# Designing an antibody Fv against a Micrarchaeota DUF4258 protein

The target is a DUF4258 domain-containing protein from a Micrarchaeota archaeon.

Target sequence: MRLSKGELELVFSLHAVFRAEERGIDGRTLKAVVATGSFEKFGKNGLKIVKQTRDGRIVLVCRFLKPGLVKILTVEKAD

Starting Fv, numbered sequentially along each chain: VH: QVQLVQSGAEVKKPGASVKVSCKASGYLVGPYTIHWVRQAPGQGLEWIGKIDTGDGKTHFNQKFEDRATLTVDRSTSTVYMELSSLRSEDTAVYYCAKDFLEILLYWGQGTTVTVSS VL: DIQMTQSPSSLSASVGDRVTITCRTSGNINNKLAWYQQKPGKAPKLLIYNAKRLMDAVPSRFSGSGSGTDYTLTISSLQPEDFATYYCQHYYSDPYTFGGGTKVEIK

This is the structural model for those sequences.
């Protein structure tokens, strides 16, 4: 499944914002991860978006709220 | 969480320049975008421009392009807005704001700039 | 540049009233619209993004609607803490622009 900026609306919780900021990951980086990362579905509506970078592996833990609408629930980074 | 702390109030004469700082705290060093917005007394909000702290690239409202300069000091996580050739109509509160997904989520406390003869 | 025409510029309302504020844009902004609340002496506070998505901790009496060039902020039952000035703002393209604001005053 390929998603592009024009095909996907991103929404976020403040929890996800705080987790991203703690890890030095801002919204611009999150958009880039969505654009180029690997999509891994889990459960009924779960989605992980994974991008390997030089500074670590970024994982967006998300949920489809409906087709084309994705909520970022938290952001993880592993070195 | 992220906090933006701005420099203190400024009083300037017409024709002078002003440089306002915006320091981000609660962040690890990394790229982000800072926007500048002003509000004249009793008036609405006016977008001035933005700077990407990663590459220093700027975008301006055309109204300010000739007089506004945005810079970043990554070592101190501080962004600066300089406005030159000041006029009385530049009297305003100047805010910095950090976006998240292009949305202005965090705002500084504002810096009052008064331009008077 | 995309111009934002916000109306009304001010209104008077009572606690419990339904309040509707409109924002019309000079070009399609594809729901890239935010609503802010500002109280005197304070920075604006983000209420709504993407036209209709409510920020966390913002009371559910606030809602956003609209598409294309016509957008609306609604407060379903006005509370004492809602007396403030409200601004729409687009982030579709540079330059970003704000509406002129709507001051909501106690009747």
């Amino acid at each position: 499944m390929r998603l592009s900026k024009g095909e996907l609306e991103l929404v976020f919780s403040l929890h996800a914002v705080f987790r991203a900021e703690e890890r030095g990951i801002d919204g611009r980086t999150l958009k880039a991860v969505v654009a180029t990362g690997s999509f891994e579905k889990f459960g009924k509506n779960g989605l992980k978006i994974v991008k390997q970078t030089r500074d670590g592996r970024i994982v967006l833990v998300c949920r489809f709220l409906k087709p084309g609408l994705v909520k970022i629930l938290t952001v993880e980074k592993a070195d | 969480q992220v906090q933006l702390v701005q420099s203190g109030a400024e009083v300037k004469k017409p024709g002078a320049s002003v440089k306002v700082s915006c320091k981000a705290s609660g962040y690890l060093v990394g790229p982000y975008t800072i926007h500048w917005v002003r509000q004249a007394p009793g008036q609405g909000l006016e977008w001035i421009g933005k700077i990407d702290t990663g590459d220093g690239k700027t975008h301006f409202n055309q109204k300010f392009e000739d007089r506004a300069t945005l810079t970043v000091d990554r070592s101190t996580s501080t962004v600066y807005m300089e406005l030159s050739s000041l006029r009385s109509e530049d009297t305003a509160v100047y805010y910095c704001a950090k976006d998240f997904l292009e949305i202005l989520l965090y705002w500084g406390q504002g810096t009052t700039v008064t331009v008077s003869s | 540049d995309i111009q934002m025409t916000q109306s009304p510029s001010s209104l008077s309302a009572s606690v419990g009233d339904r309040v509707t504020i409109t924002c019309r844009t000079s070009g399609n902004i594809n729901n890239k619209l935010a609503w802010y609340q500002q109280k005197p002496g304070k920075a604006p506070k983000l209420l709504i993004y993407n036209a209709k998505r409510l920020m966390d901790a913002v009371p559910s009496r606030f809602s956003g609607s609209g598409s294309g060039t016509d957008y609306t902020l609604t407060i379903s039952s006005l509370q004492p803490e809602d007396f403030a000035t409200y601004y729409c703002q687009h982030y579709y393209s540079d330059p970003y622009t704000f509406g002129g604001g709507t001051k909501v005053e106690i009747k």

All structures and effects of substitutions described here are computed predictions, not measurements.

## 1. Heavy-chain Y32D + L101E

Heavy-chain Tyr32 rests against target Asp26 and hydrogen-bonds to it through its backbone, while Leu101 in CDR-H3 touches target Phe12, Gly27 and Lys31. The pair is expected to reduce affinity sharply. No reliable complex emerges. Acids may be unwelcome beside an aspartate and a phenyl ring, though either substitution could be responsible.

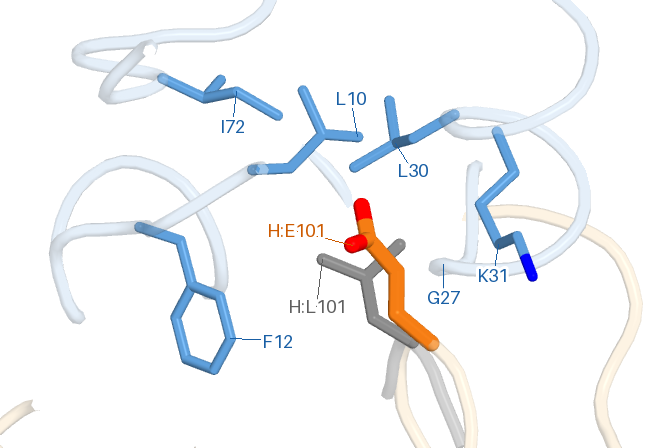
Heavy-chain L101E near target Phe12, Gly27 and Lys31, with the old side chain gray, the new one orange and the target's residues blue. Dashes in these pictures mark polar contacts in a single prediction; the text goes by what most predictions agree on, which may be fewer bonds.

## 2. Light-chain Y49F

Light-chain Tyr49, a framework residue, lies against target Val11 and Phe12 and hydrogen-bonds to the Phe12 backbone. Removing its hydroxyl is expected to hurt. The binder shifts, Phe49 meets target Met1 and Leu14 instead, and CDR-H3 loses contacts with target Lys31. The missing hydrogen bond probably helps hold the Fv in register.

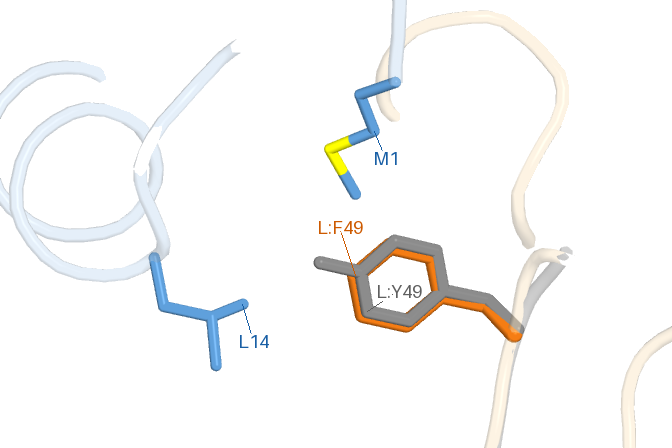
Light-chain Y49F with target Met1 and Leu14.

## 3. Heavy-chain E102I + light-chain D56N

Heavy-chain Glu102 forms a salt bridge with target Lys31. Light-chain Asp56 touches target Ser13 and Leu14 and hydrogen-bonds to the Leu14 backbone. A large loss of affinity is expected, and the binder's placement becomes uncertain. Both substitutions remove a negative charge, and isoleucine cannot form the salt bridge, but their effects are inseparable here.

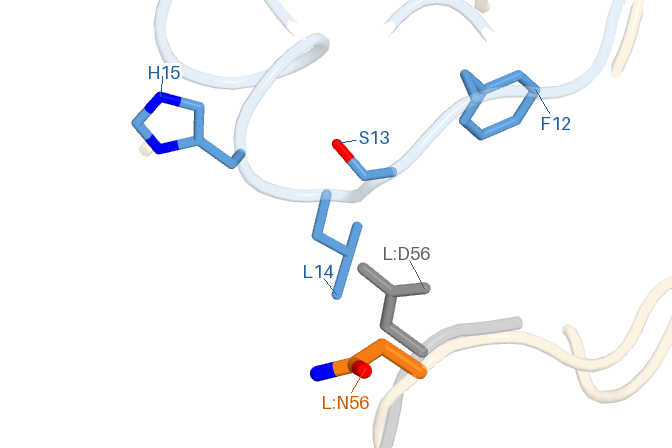
Light-chain D56N beside target Ser13, Leu14 and His15.

## 4. Heavy-chain V29K

Heavy-chain Val29, in CDR-H1, makes no consistent contact with the target. Lysine here is expected to enhance affinity, and this mutant becomes the working design.

Lys29 forms a backbone-to-backbone hydrogen bond with target Glu21 and lies against Glu22, while heavy-chain Phe100 trades target Gly27 for Ala20. A long, positive side chain plausibly suits this acidic stretch of helix, even without a salt bridge.

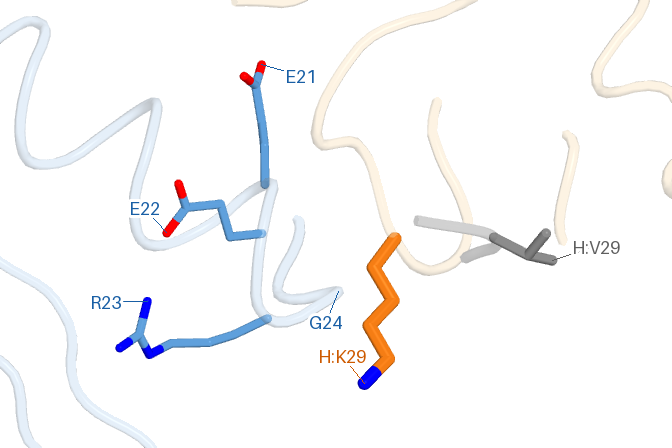
Heavy-chain V29K beside target Glu21, Glu22, Arg23 and Gly24.

## 5. Light-chain Y49W + D56G

Light-chain Tyr49 and Asp56 hydrogen-bond to the target backbone at Phe12 and Leu14, respectively. Replacing both is expected to hurt badly. The prediction settles on no dependable arrangement. Tryptophan is bulkier and lacks the hydroxyl, and glycine has no side chain, so both attachments may be lost.

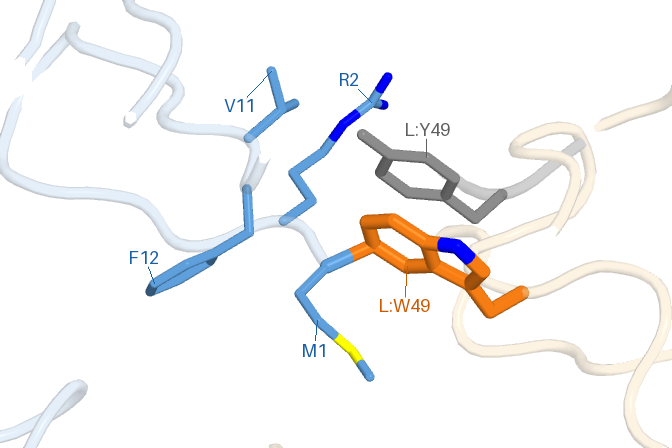
Light-chain Y49W with target Met1, Arg2, Val11 and Phe12.

## 6. Heavy-chain D52T + light-chain Y49L

Heavy-chain Asp52, in CDR-H2, pairs with target Arg28, and light-chain Tyr49 sits on target Val11 and Phe12. Expected affinity falls steeply, with no trustworthy binding position. Threonine gives up a salt bridge and leucine a hydrogen bond, and either loss might be enough.

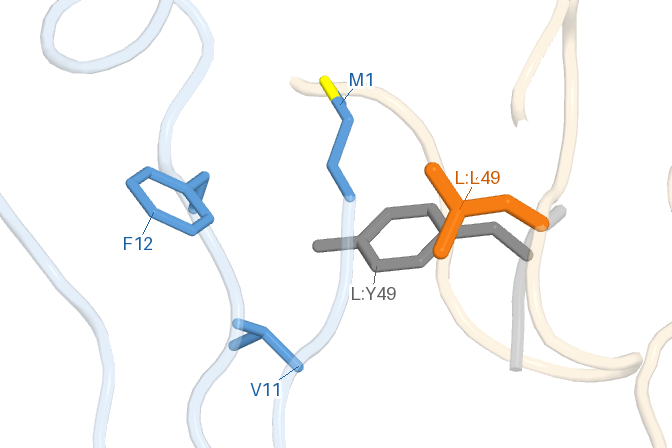
Light-chain Y49L with target Met1, Val11 and Phe12.

## 7. Light-chain Y49M

Here the light-chain tyrosine that grips target Val11 and Phe12 becomes a flexible methionine. This is expected to reduce affinity greatly.

Met49 finds no stable partner. Heavy-chain Ile103 also leaves target Phe12, and light-chain Asn50 loses its hydrogen bond to the backbone of target Leu10. Alongside the milder penalty for phenylalanine, this suggests that both the ring and the hydroxyl matter.

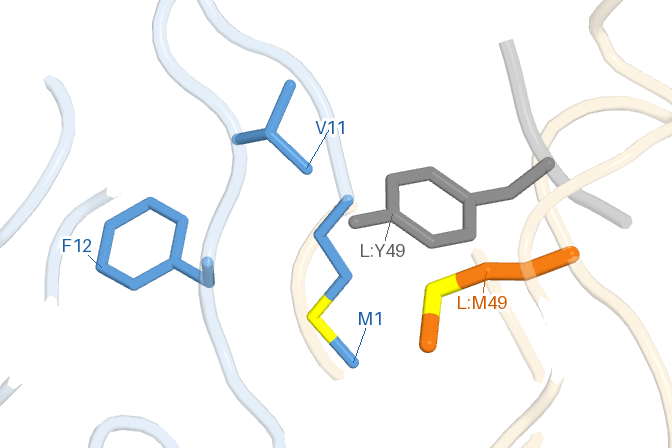
Light-chain Y49M near target Met1, Val11 and Phe12.

## 8. Light-chain R53H

Light-chain Arg53, in CDR-L2, forms a salt bridge with target Glu9 and touches Val11 and Leu69, but also sits near the target's positive Lys66. Histidine is expected to make little difference, so it is not carried forward. His53 keeps only the Val11 contact. Relief from charge repulsion may offset the lost salt bridge.

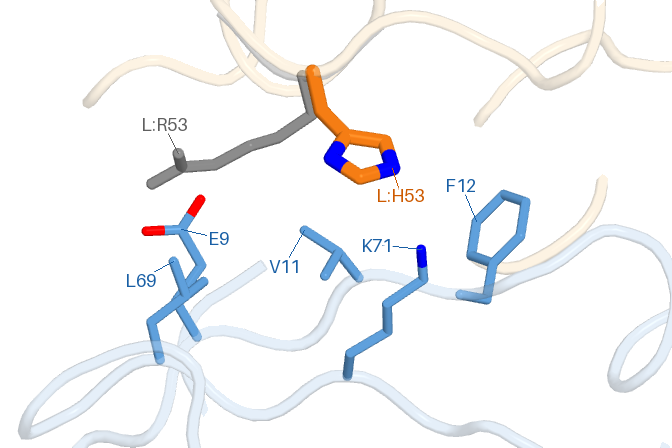
Light-chain R53H with target Glu9, Val11 and Leu69.

## 9. Heavy-chain F100Y + light-chain Y49M

Heavy-chain Phe100 nestles among target Phe12, Val17, Ala20 and Leu30, while light-chain Tyr49 holds the Phe12 backbone. The combination is expected to hurt severely and yields no credible complex. A hydroxyl may fit poorly in that nonpolar patch, but Y49M is so damaging alone that F100Y cannot be judged.

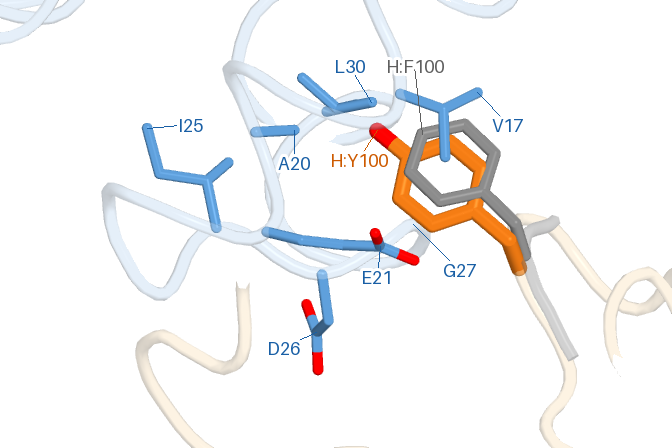
Heavy-chain F100Y near target Val17, Ala20, Glu21 and Leu30.

## 10. Heavy-chain Y106L

Heavy-chain Tyr106, at the end of CDR-H3, touches target Phe18 and hydrogen-bonds to Glu21. Expected affinity is essentially unchanged, and the working design keeps tyrosine.

Leu106 makes no lasting contact, but heavy-chain Val2, Tyr27 and Lys29 gain contacts with target Glu21, Glu22 and Gly24, respectively. These neighbors may compensate.

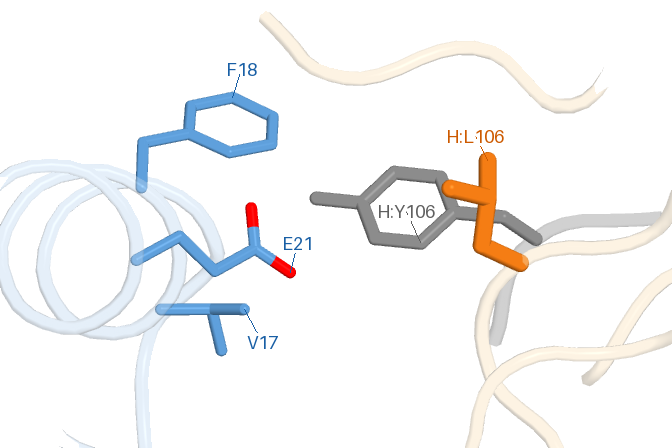
Heavy-chain Y106L near target Val17, Phe18 and Glu21.

## 11. Light-chain R53D + D56E

Light-chain Arg53 pairs with target Glu9, and Asp56 binds the backbone of target Leu14. Together these substitutions are expected to reduce affinity.

Asp53 forms a salt bridge with target Arg2, and Glu56 keeps the Leu14 contacts while adding a bridge to target Lys71. However, heavy-chain Ile103 loses target Phe12, and Leu105 loses target Leu14 and Val17. The new charge pairs apparently fail to repay the disturbed packing.

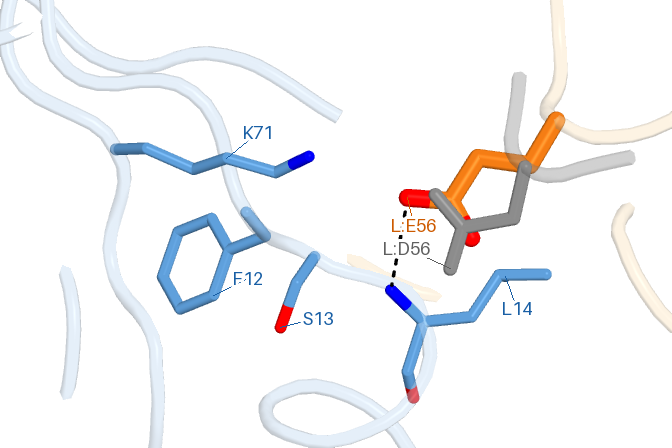
Light-chain D56E with target Ser13, Leu14 and Lys71.

## 12. Heavy-chain Y27R + light-chain R53H

Heavy-chain Tyr27 only grazes target Glu21 and Glu22, while light-chain Arg53 contacts target Glu9, Val11 and Leu69. This pair is expected to help, and both substitutions join the working design.

Arg27 forms a salt bridge with target Glu22. His53 now hydrogen-bonds to target Glu9 and touches Val11 and Leu69. Since R53H alone is neutral, the added positive charge at the acidic helix is a likely contributor, though the two may depend on each other.

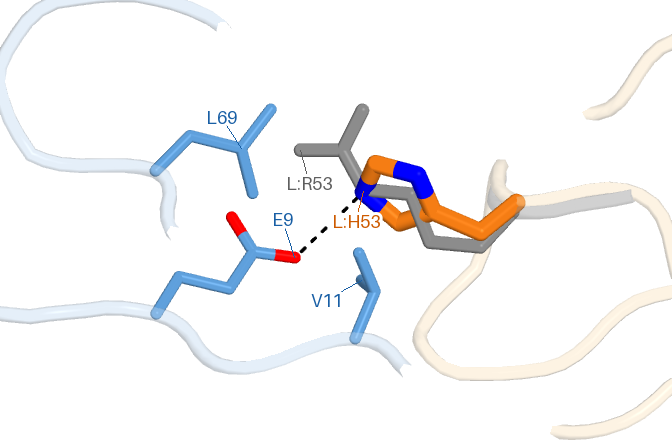
Light-chain R53H with target Glu9, Val11 and Leu69.

## 13. Heavy-chain R27Y + light-chain H53Y

Heavy-chain Arg27 pairs with target Glu22, and light-chain His53 hydrogen-bonds to target Glu9. Putting tyrosine at both positions is expected to hurt considerably.

Tyr53 preserves the histidine's contacts. Tyr27 still touches target Glu22, but the salt bridge disappears, as does heavy-chain Lys29's contact there. That fits a preference for positive charge in CDR-H1, without fully explaining so large a drop.

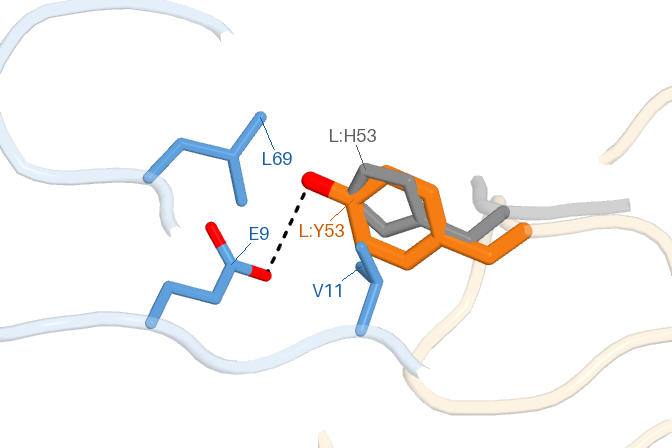
Light-chain H53Y with target Glu9, Val11 and Leu69.

## 14. Light-chain K32E

Light-chain Lys32, in CDR-L1, has no regular partner on the target. Reversing its charge is expected to leave affinity about where it is, and the working design stays unchanged. Glu32 just brushes target Arg2, perhaps too lightly for the opposite charges to matter.

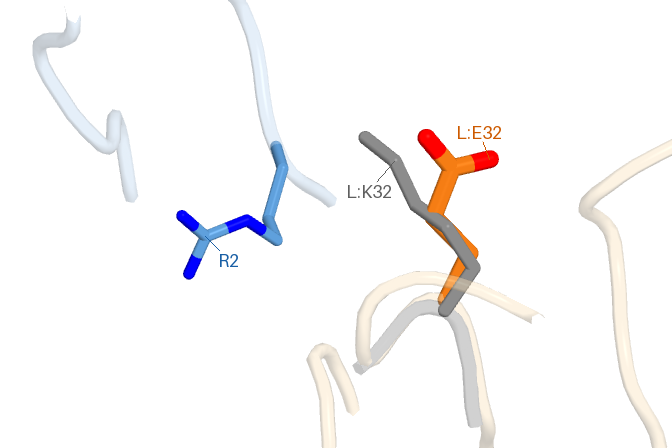
Light-chain K32E near target Arg2.

## 15. Light-chain K32E + M55I

Light-chain Lys32 is again without a partner, while Met55 in CDR-L2 rests on target Leu14. The pair is expected to enhance affinity, and both substitutions are kept.

Glu32 now lies against target Arg2, and Ile55 retains Leu14. Heavy-chain Leu101 touches target Met1 and Leu3 and forms a backbone-to-backbone hydrogen bond with Met1. Comparison with K32E alone credits M55I, at least alongside Glu32. Its own contact is unchanged, so the stiffer, branched side chain may act indirectly.

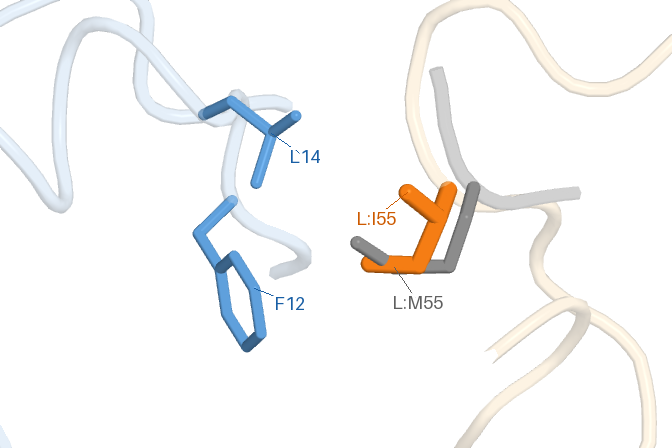
Light-chain M55I with target Phe12 and Leu14.

## What the predictions favor

The best design, from mutant 15, carries heavy-chain Y27R + V29K and light-chain K32E + R53H + M55I. It is predicted to bind far better than the starting Fv, with a confidently modelled interface.

Final Fv: VH: QVQLVQSGAEVKKPGASVKVSCKASGRLKGPYTIHWVRQAPGQGLEWIGKIDTGDGKTHFNQKFEDRATLTVDRSTSTVYMELSSLRSEDTAVYYCAKDFLEILLYWGQGTTVTVSS VL: DIQMTQSPSSLSASVGDRVTITCRTSGNINNELAWYQQKPGKAPKLLIYNAKHLIDAVPSRFSGSGSGTDYTLTISSLQPEDFATYYCQHYYSDPYTFGGGTKVEIK

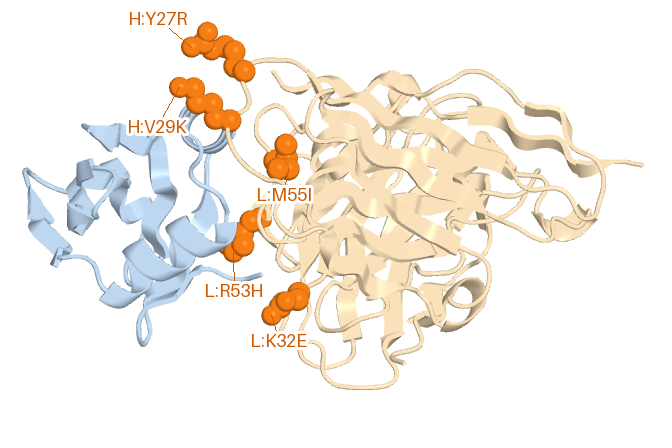
The final complex, with the target pale blue, the binder pale orange and side chains that differ from the start as orange spheres.

The predictions favor a nonpolar center, with heavy-chain Phe100, Leu101, Ile103 and Leu105 covering the target surface around Phe12, Leu14, Val17 and Leu30, and light-chain Ile55 on target Leu14. The clearest requirement is tyrosine at light-chain 49, offering a ring for packing and a hydroxyl for the target's Phe12 backbone.

Around that center, they favor positive side chains at heavy-chain 27 and 29, facing target Glu21 and Glu22. Light-chain His53 suits target Glu9, and Glu32 is accommodated beside target Arg2. Acids at heavy-chain 52 and light-chain 56, which pair with target Arg28 and Lys71, seem worth keeping, although neither is tested alone. Heavy-chain 106 is more forgiving and tolerates leucine.

The changes to avoid are replacing light-chain Tyr49, adding acids at heavy-chain 32 and 101 together, and gaining salt bridges at the expense of the central packing.